# Fitting a minibinder to a pectinesterase inhibitor domain

How does a small protein grip a helical surface where greasy and aromatic side chains lie among acidic ones? Covering the former releases water, but covering a carboxylate is costly unless it finds a polar partner. Here that surface belongs to a pectinesterase inhibitor domain-containing protein from Saliceae.

Target sequence: MVFAATVLYLFLHFPSRTEAGAELVGEVCQYSRHYQSCVQTLTSHPQTFSAPNGKAIAEKALELARKESVHTSDFFTGSAHKNPASKPVLQKCASNFKQAVQFLNLSGLEGGTASLDVHYALDLAEYCRDALSSGRVQIDLATARVQKWTAVYDAAQATVVFLEN

Starting binder, 89 residues: MEEVLKRVRKASREELEEAKKALQSVVEVYVNSPNFKEFKKGLEEVVEEYKSEEIAFEILKDLAEAEDPKEFMEKAKEYVQLVDRLLAQ

Structure prediction before any mutation:
Amino acid sequence: MVFAATVLYLFLHFPSRTEAGAELVGEVCQYSRHYQSCVQTLTSHPQTFSAPNGKAIAEKALELARKESVHTSDFFTGSAHKNPASKPVLQKCASNFKQAVQFLNLSGLEGGTASLDVHYALDLAEYCRDALSSGRVQIDLATARVQKWTAVYDAAQATVVFLEN
Amino acid sequence: MEEVLKRVRKASREELEEAKKALQSVVEVYVNSPNFKEFKKGLEEVVEEYKSEEIAFEILKDLAEAEDPKEFMEKAKEYVQLVDRLLAQ
């Protein structure tokens, strides 16, 4: 009886690998403005979901955000080519997301400044949102593309804030 | 900025610890703010609450004067790094 209860207790305290990843993701995403979206993003990507610790999650989430920034920049470059009337605004957006790539990393983590760099990537994306709005760009795909980037960004930002707190 | 940096380098340990607390609070609000203009307005409103903490006040006042998010981010990194470096001595 005592030995059986001890063994059962140990099994109840060792969740499956997917459950262990879910618990860590849940802790990280408490630092996100959009908890459910953060959880969805981090659990839908094997490299972030299988990561063994917060730093590993952050490294992979930032890699995803850098890749999404490149893809978003490429989207706007292509859109500028296809839409001459909106070209200056769309080229500005391409530049904003290209610049965001260099700020999506953990340099400065030891000094507590990584979150400052990572947040500036959001400021760059907001320049694009403002330019699209001010230019009255009527490309629904542009708005949706920035929102897709923002979901990936929000998850990465949460991982960095988690590490600095 | 250079004048504030000179004062920070001469600050006591107690003044540096208060500046670190103020910086940590401001950075936390910044990184959770999706809109820089609203963040800056909020910072400008609270700077005077630090007037009895001279070093923290000077740092936050300089940060509140940043004209755009890039300037703010660069200044904030420099102040955080300097204060941390001085406290580690």

All structures and binding outcomes here come from computation, not measurement. The binder meets the target mainly through helix 2, the loop after it, and helix 5. Each variant is built on, and compared with, the best design so far, called the reference.

## 1. P34A and K70Y

If these changes were the only differences from the reference, would binding remain the same?

Prediction: No, it would increase. Binder loop position 34 only grazes the target, as proline or alanine. On helix 5, Tyr70 replaces lysine against target Tyr120, plausibly offering a broader nonpolar face, though neither change is tested alone. Both carry forward.

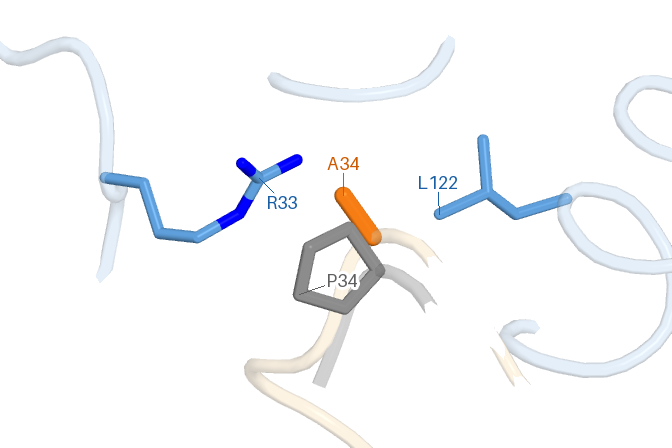
P34A near target Arg33 and Leu122, with the old side chain gray, the new one orange and target residues blue. Here and below, any dashes link polar atoms that lie close in one sampled model; the discussion ignores those that don't recur across predictions.

## 2. N32S and A76L

Does this pair strengthen binding to the target?

Prediction: No, binding gets much weaker. The binder adopts a different pose, in which Ser32 loses asparagine's light contacts and Leu76 meets target Leu12, whereas Ala76 rests on target Leu116. Leucine may be too bulky for the original fit, but either change could be responsible.

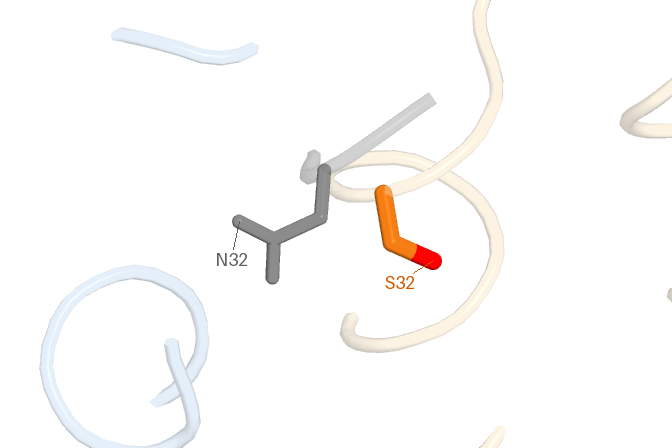
N32S, with the old binder laid onto the new pose and no target residue near enough to draw.

## 3. Y30I and A76F

Where does this variant land relative to the reference?

Prediction: Far below it. No reliable pose emerges. In the reference, binder Tyr30 lies against target Leu116 and His119 and hydrogen-bonds to Asp123, which isoleucine's side chain cannot do. Phenylalanine at 76 might also crowd target Leu116, so the cause remains open.

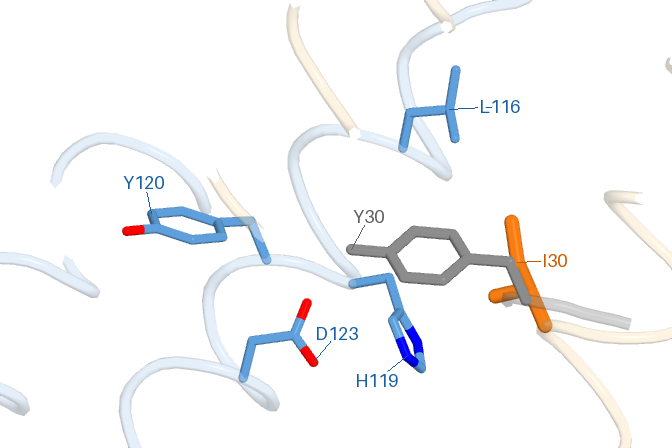
Y30I overlaid on the reference pose, with target Leu116, His119, Tyr120 and Asp123.

## 4. S33L and Y70L

Does this variant gain or lose affinity for the target?

Prediction: Neither; affinity is about unchanged. Binder Leu33 gives up serine's side-chain hydrogen bond to target His119 but keeps the backbone one, and binder Tyr30 gains a bond to that histidine. Leu70 still covers target Tyr120, suggesting that a nonaromatic hydrophobe can serve there. The reference stays.

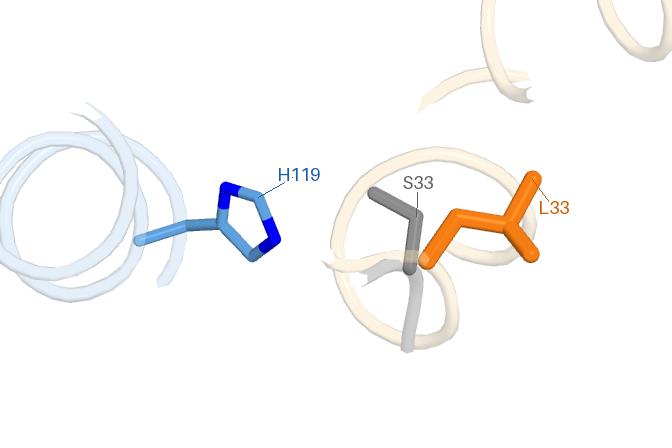
S33L beside target His119.

## 5. K77H

Should K77H go into an affinity-maturation round?

Prediction: No; it seems to undermine binding severely. Binder Lys77, on helix 5, lies along target Thr113 and Leu116 and forms a salt bridge with Asp117. Histidine keeps the packing on Thr113 and Leu116 but offers Asp117 only a hydrogen bond. Being shorter and mostly neutral, it probably compensates that carboxylate poorly.

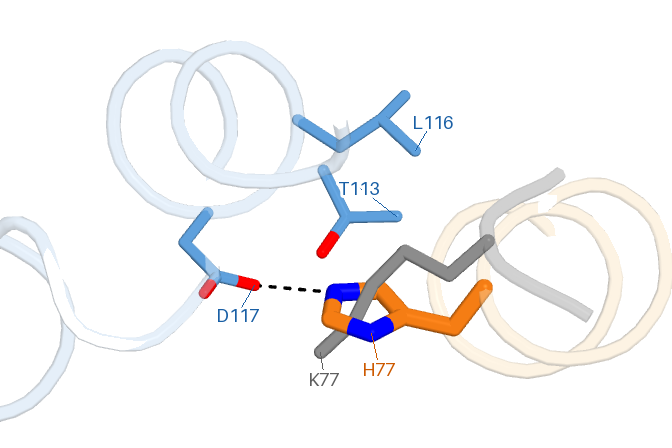
K77H with target Thr113, Leu116 and Asp117.

## 6. Y70Q

Does Y70Q damage the interface?

Prediction: Yes, binding likely suffers. Binder Gln70 still touches target Tyr120, so no lost contact explains the decline. With leucine apparently tolerated in variant 4, the likely reading is that this ring prefers a nonpolar neighbor to an amide.

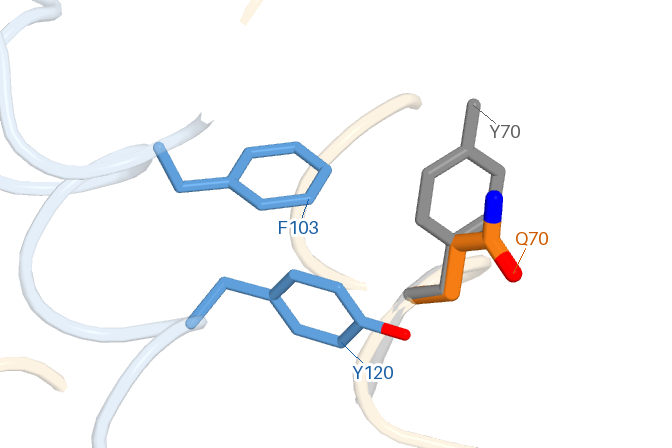
Y70Q with target Phe103 and Tyr120.

## 7. V27T and P69K

Would binding remain the same with only these changes?

Prediction: No, it would decrease. Binder Thr27 still meets target Leu116, but brings a hydroxyl to a greasy contact. Binder Lys69 forms a salt bridge with target Asp123 while abandoning proline's packing on Tyr120 and Tyr127. Binder Val31 and Ser33 also lose backbone hydrogen bonds. The new charge pair apparently cannot offset the combined costs.

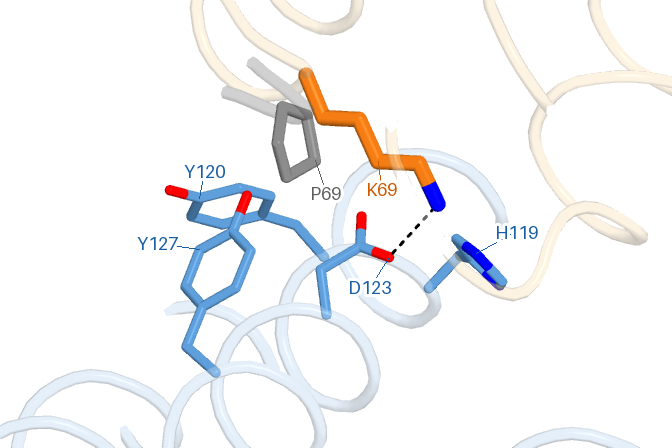
P69K with target His119, Tyr120, Asp123 and Tyr127.

## 8. F36L and Q81R

Do these changes strengthen binding?

Prediction: No, binding stays about the same. Binder Phe36, on helix 3, only brushes target Asp123, and Gln81, on helix 5, only brushes Thr113. Neither replacement makes a lasting contact, suggesting that both positions are peripheral. The reference stays.

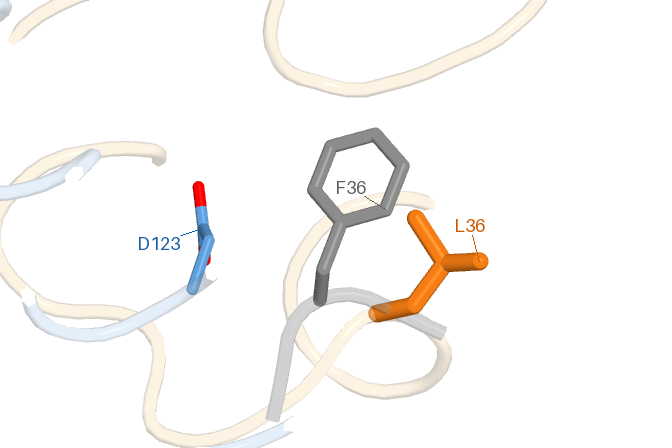
F36L near target Asp123.

## 9. F36M

Where does the F36M variant land relative to the reference?

Prediction: On par. Like leucine, methionine at binder position 36 loses the faint contact with target Asp123, which appears to contribute little. Phe36 is retained.

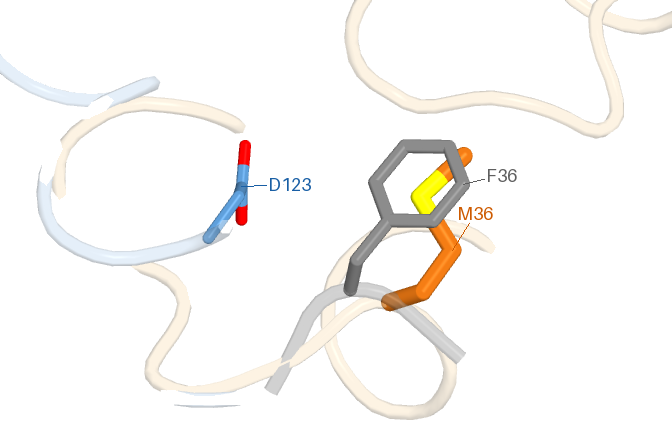
F36M near target Asp123.

## 10. P69A and D84N

Does this variant gain or lose affinity?

Prediction: It gains affinity. Binder Ala69 keeps proline's packing on target Tyr120 and Asp123, though not Tyr127. Farther along helix 5, Asp84 scarcely reaches target Gly111, whereas Asn84 hydrogen-bonds to its backbone. An amide can donate a hydrogen bond where a carboxylate cannot, which may help, but the credit cannot be divided. Both changes carry forward.

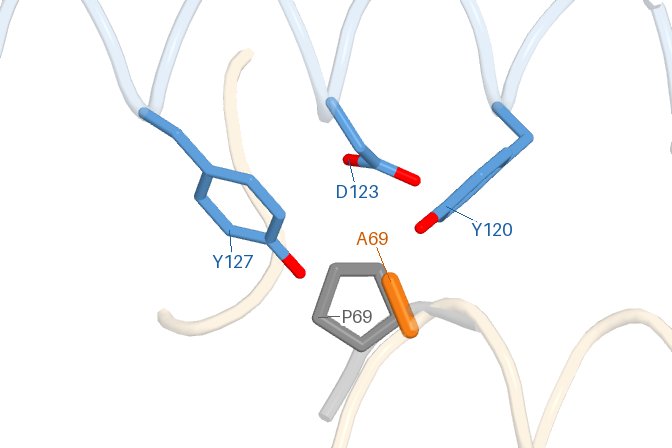
P69A with target Tyr120, Asp123 and Tyr127.

## 11. M73K

Should M73K go into an affinity-maturation round?

Prediction: Yes; it seems to boost binding. Binder Met73, on helix 5, nestles against target Phe103, Leu116 and Tyr120. Lysine preserves that packing and adds a salt bridge to target Asp117. It appears to suit this mixed patch, with its carbon chain on the hydrophobes and its charged tip at the acid. M73K joins the reference.

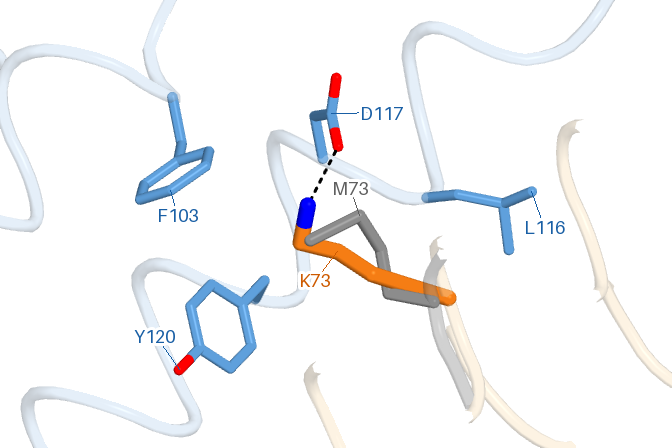
M73K with target Phe103, Leu116, Asp117 and Tyr120.

## 12. K77Q

Does K77Q damage the interface?

Prediction: Yes, binding likely suffers. Binder Gln77 still lies on target Thr113 and Leu116, but the salt bridge with Asp117 becomes a hydrogen bond. As with histidine, a neutral partner seems insufficient, even with binder Lys73 now sharing that acid.

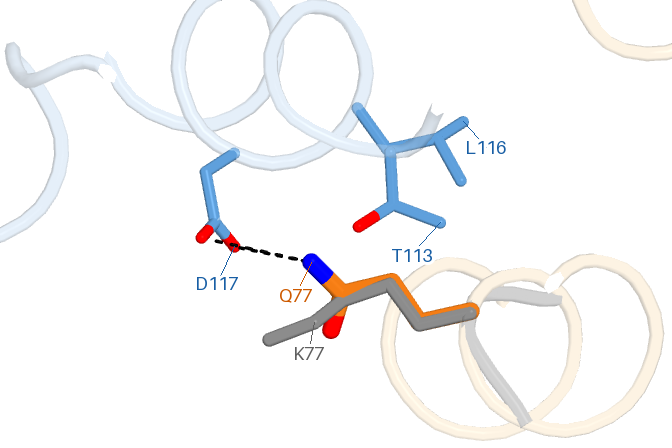
K77Q with target Thr113, Leu116 and Asp117.

## 13. K73R and A76L

If these were the only differences from the reference, would binding remain the same?

Prediction: No, it would decrease sharply. Binder Arg73 keeps the hydrophobic contacts and the salt bridge to target Asp117, though it no longer packs against that acid. Leu76 touches target Leu116 as alanine does, while binder Val31 loses its backbone bond to target Gln157. Every variant enlarging position 76 fares far worse in the models, which suggests crowding, although each includes another change.

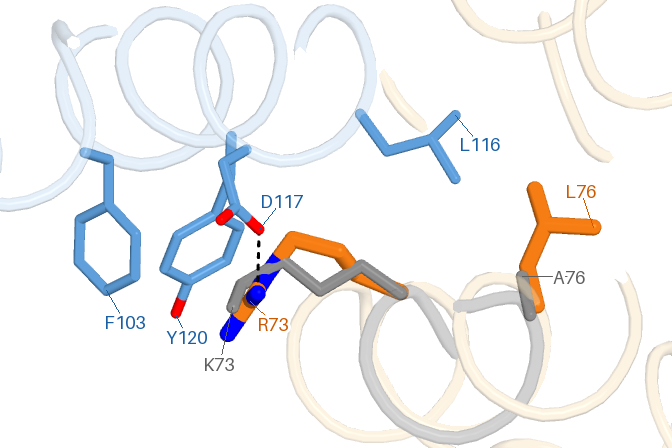
K73R and A76L with target Phe103, Leu116, Asp117 and Tyr120.

## 14. Q81L

Does Q81L strengthen binding?

Prediction: No, binding stays about the same. Binder Leu81 settles against target Gly111 and Thr113, improving on glutamine's glancing touch, but binder Asn84 loses its hydrogen bond to Gly111. The effects may cancel, and the reference stays.

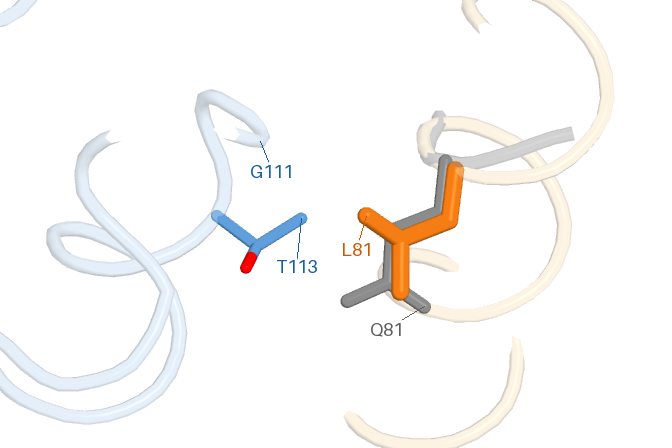
Q81L with target Gly111 and Thr113.

## 15. K73Y

Where does the K73Y variant land relative to the reference?

Prediction: Below it. Binder Tyr73 covers the same target residues as lysine but only hydrogen-bonds to Asp117, and binder Lys77 loses its packing on target Leu116 and Asp117. Lost charge and added bulk may both matter.

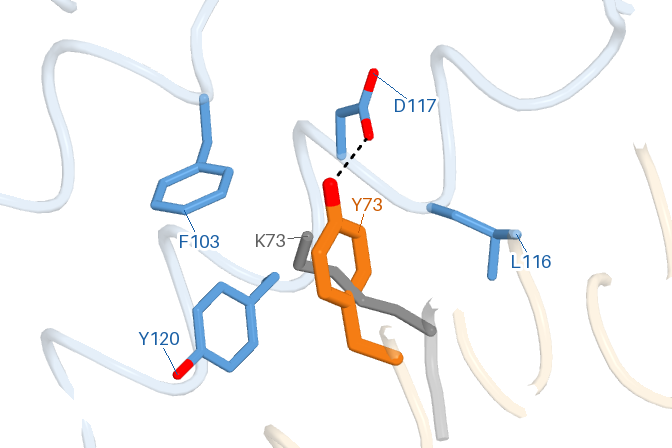
K73Y with target Phe103, Leu116, Asp117 and Tyr120.

## What does this target want from a binder?

The best design is variant 11, carrying P34A, P69A, K70Y, M73K and D84N. It is predicted to bind far better than the starting binder, with a confidently modelled interface.

Final sequence: MEEVLKRVRKASREELEEAKKALQSVVEVYVNSANFKEFKKGLEEVVEEYKSEEIAFEILKDLAEAEDAYEFKEKAKEYVQLVNRLLAQ

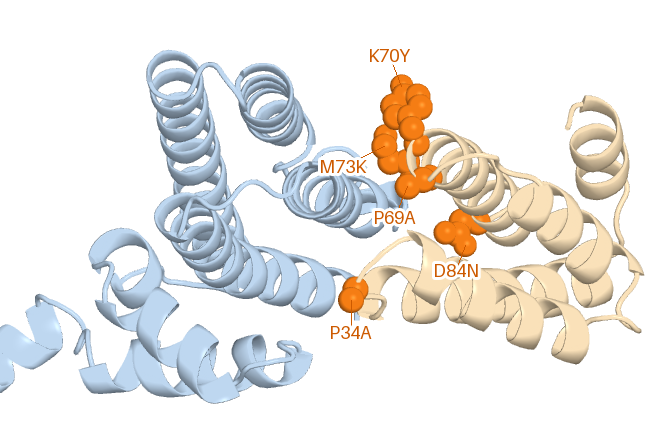
The final complex, with the target pale blue, the binder pale orange and side chains that differ from the start as orange spheres.

The predictions favor lysines at binder positions 73 and 77, packing around target Leu116 and pairing with Asp117. They also favor a hydrophobic side chain at binder position 70, against target Tyr120. Single changes support each of these choices.

Evidence from paired changes is less certain. It favors keeping binder Val27 and a small Ala76 against target Leu116, Tyr30 by target His119 and Asp123, and Ala69 with Asn84 along helix 5. Backbone hydrogen bonds from binder residues 30 to 33 help seat the modelled interface, while positions 36 and 81 appear tolerant.

The predictions argue against neutral replacements for either lysine, glutamine at 70 and, tentatively, bulk at 76. They favor adding charge where the side chain can also preserve the packing around it.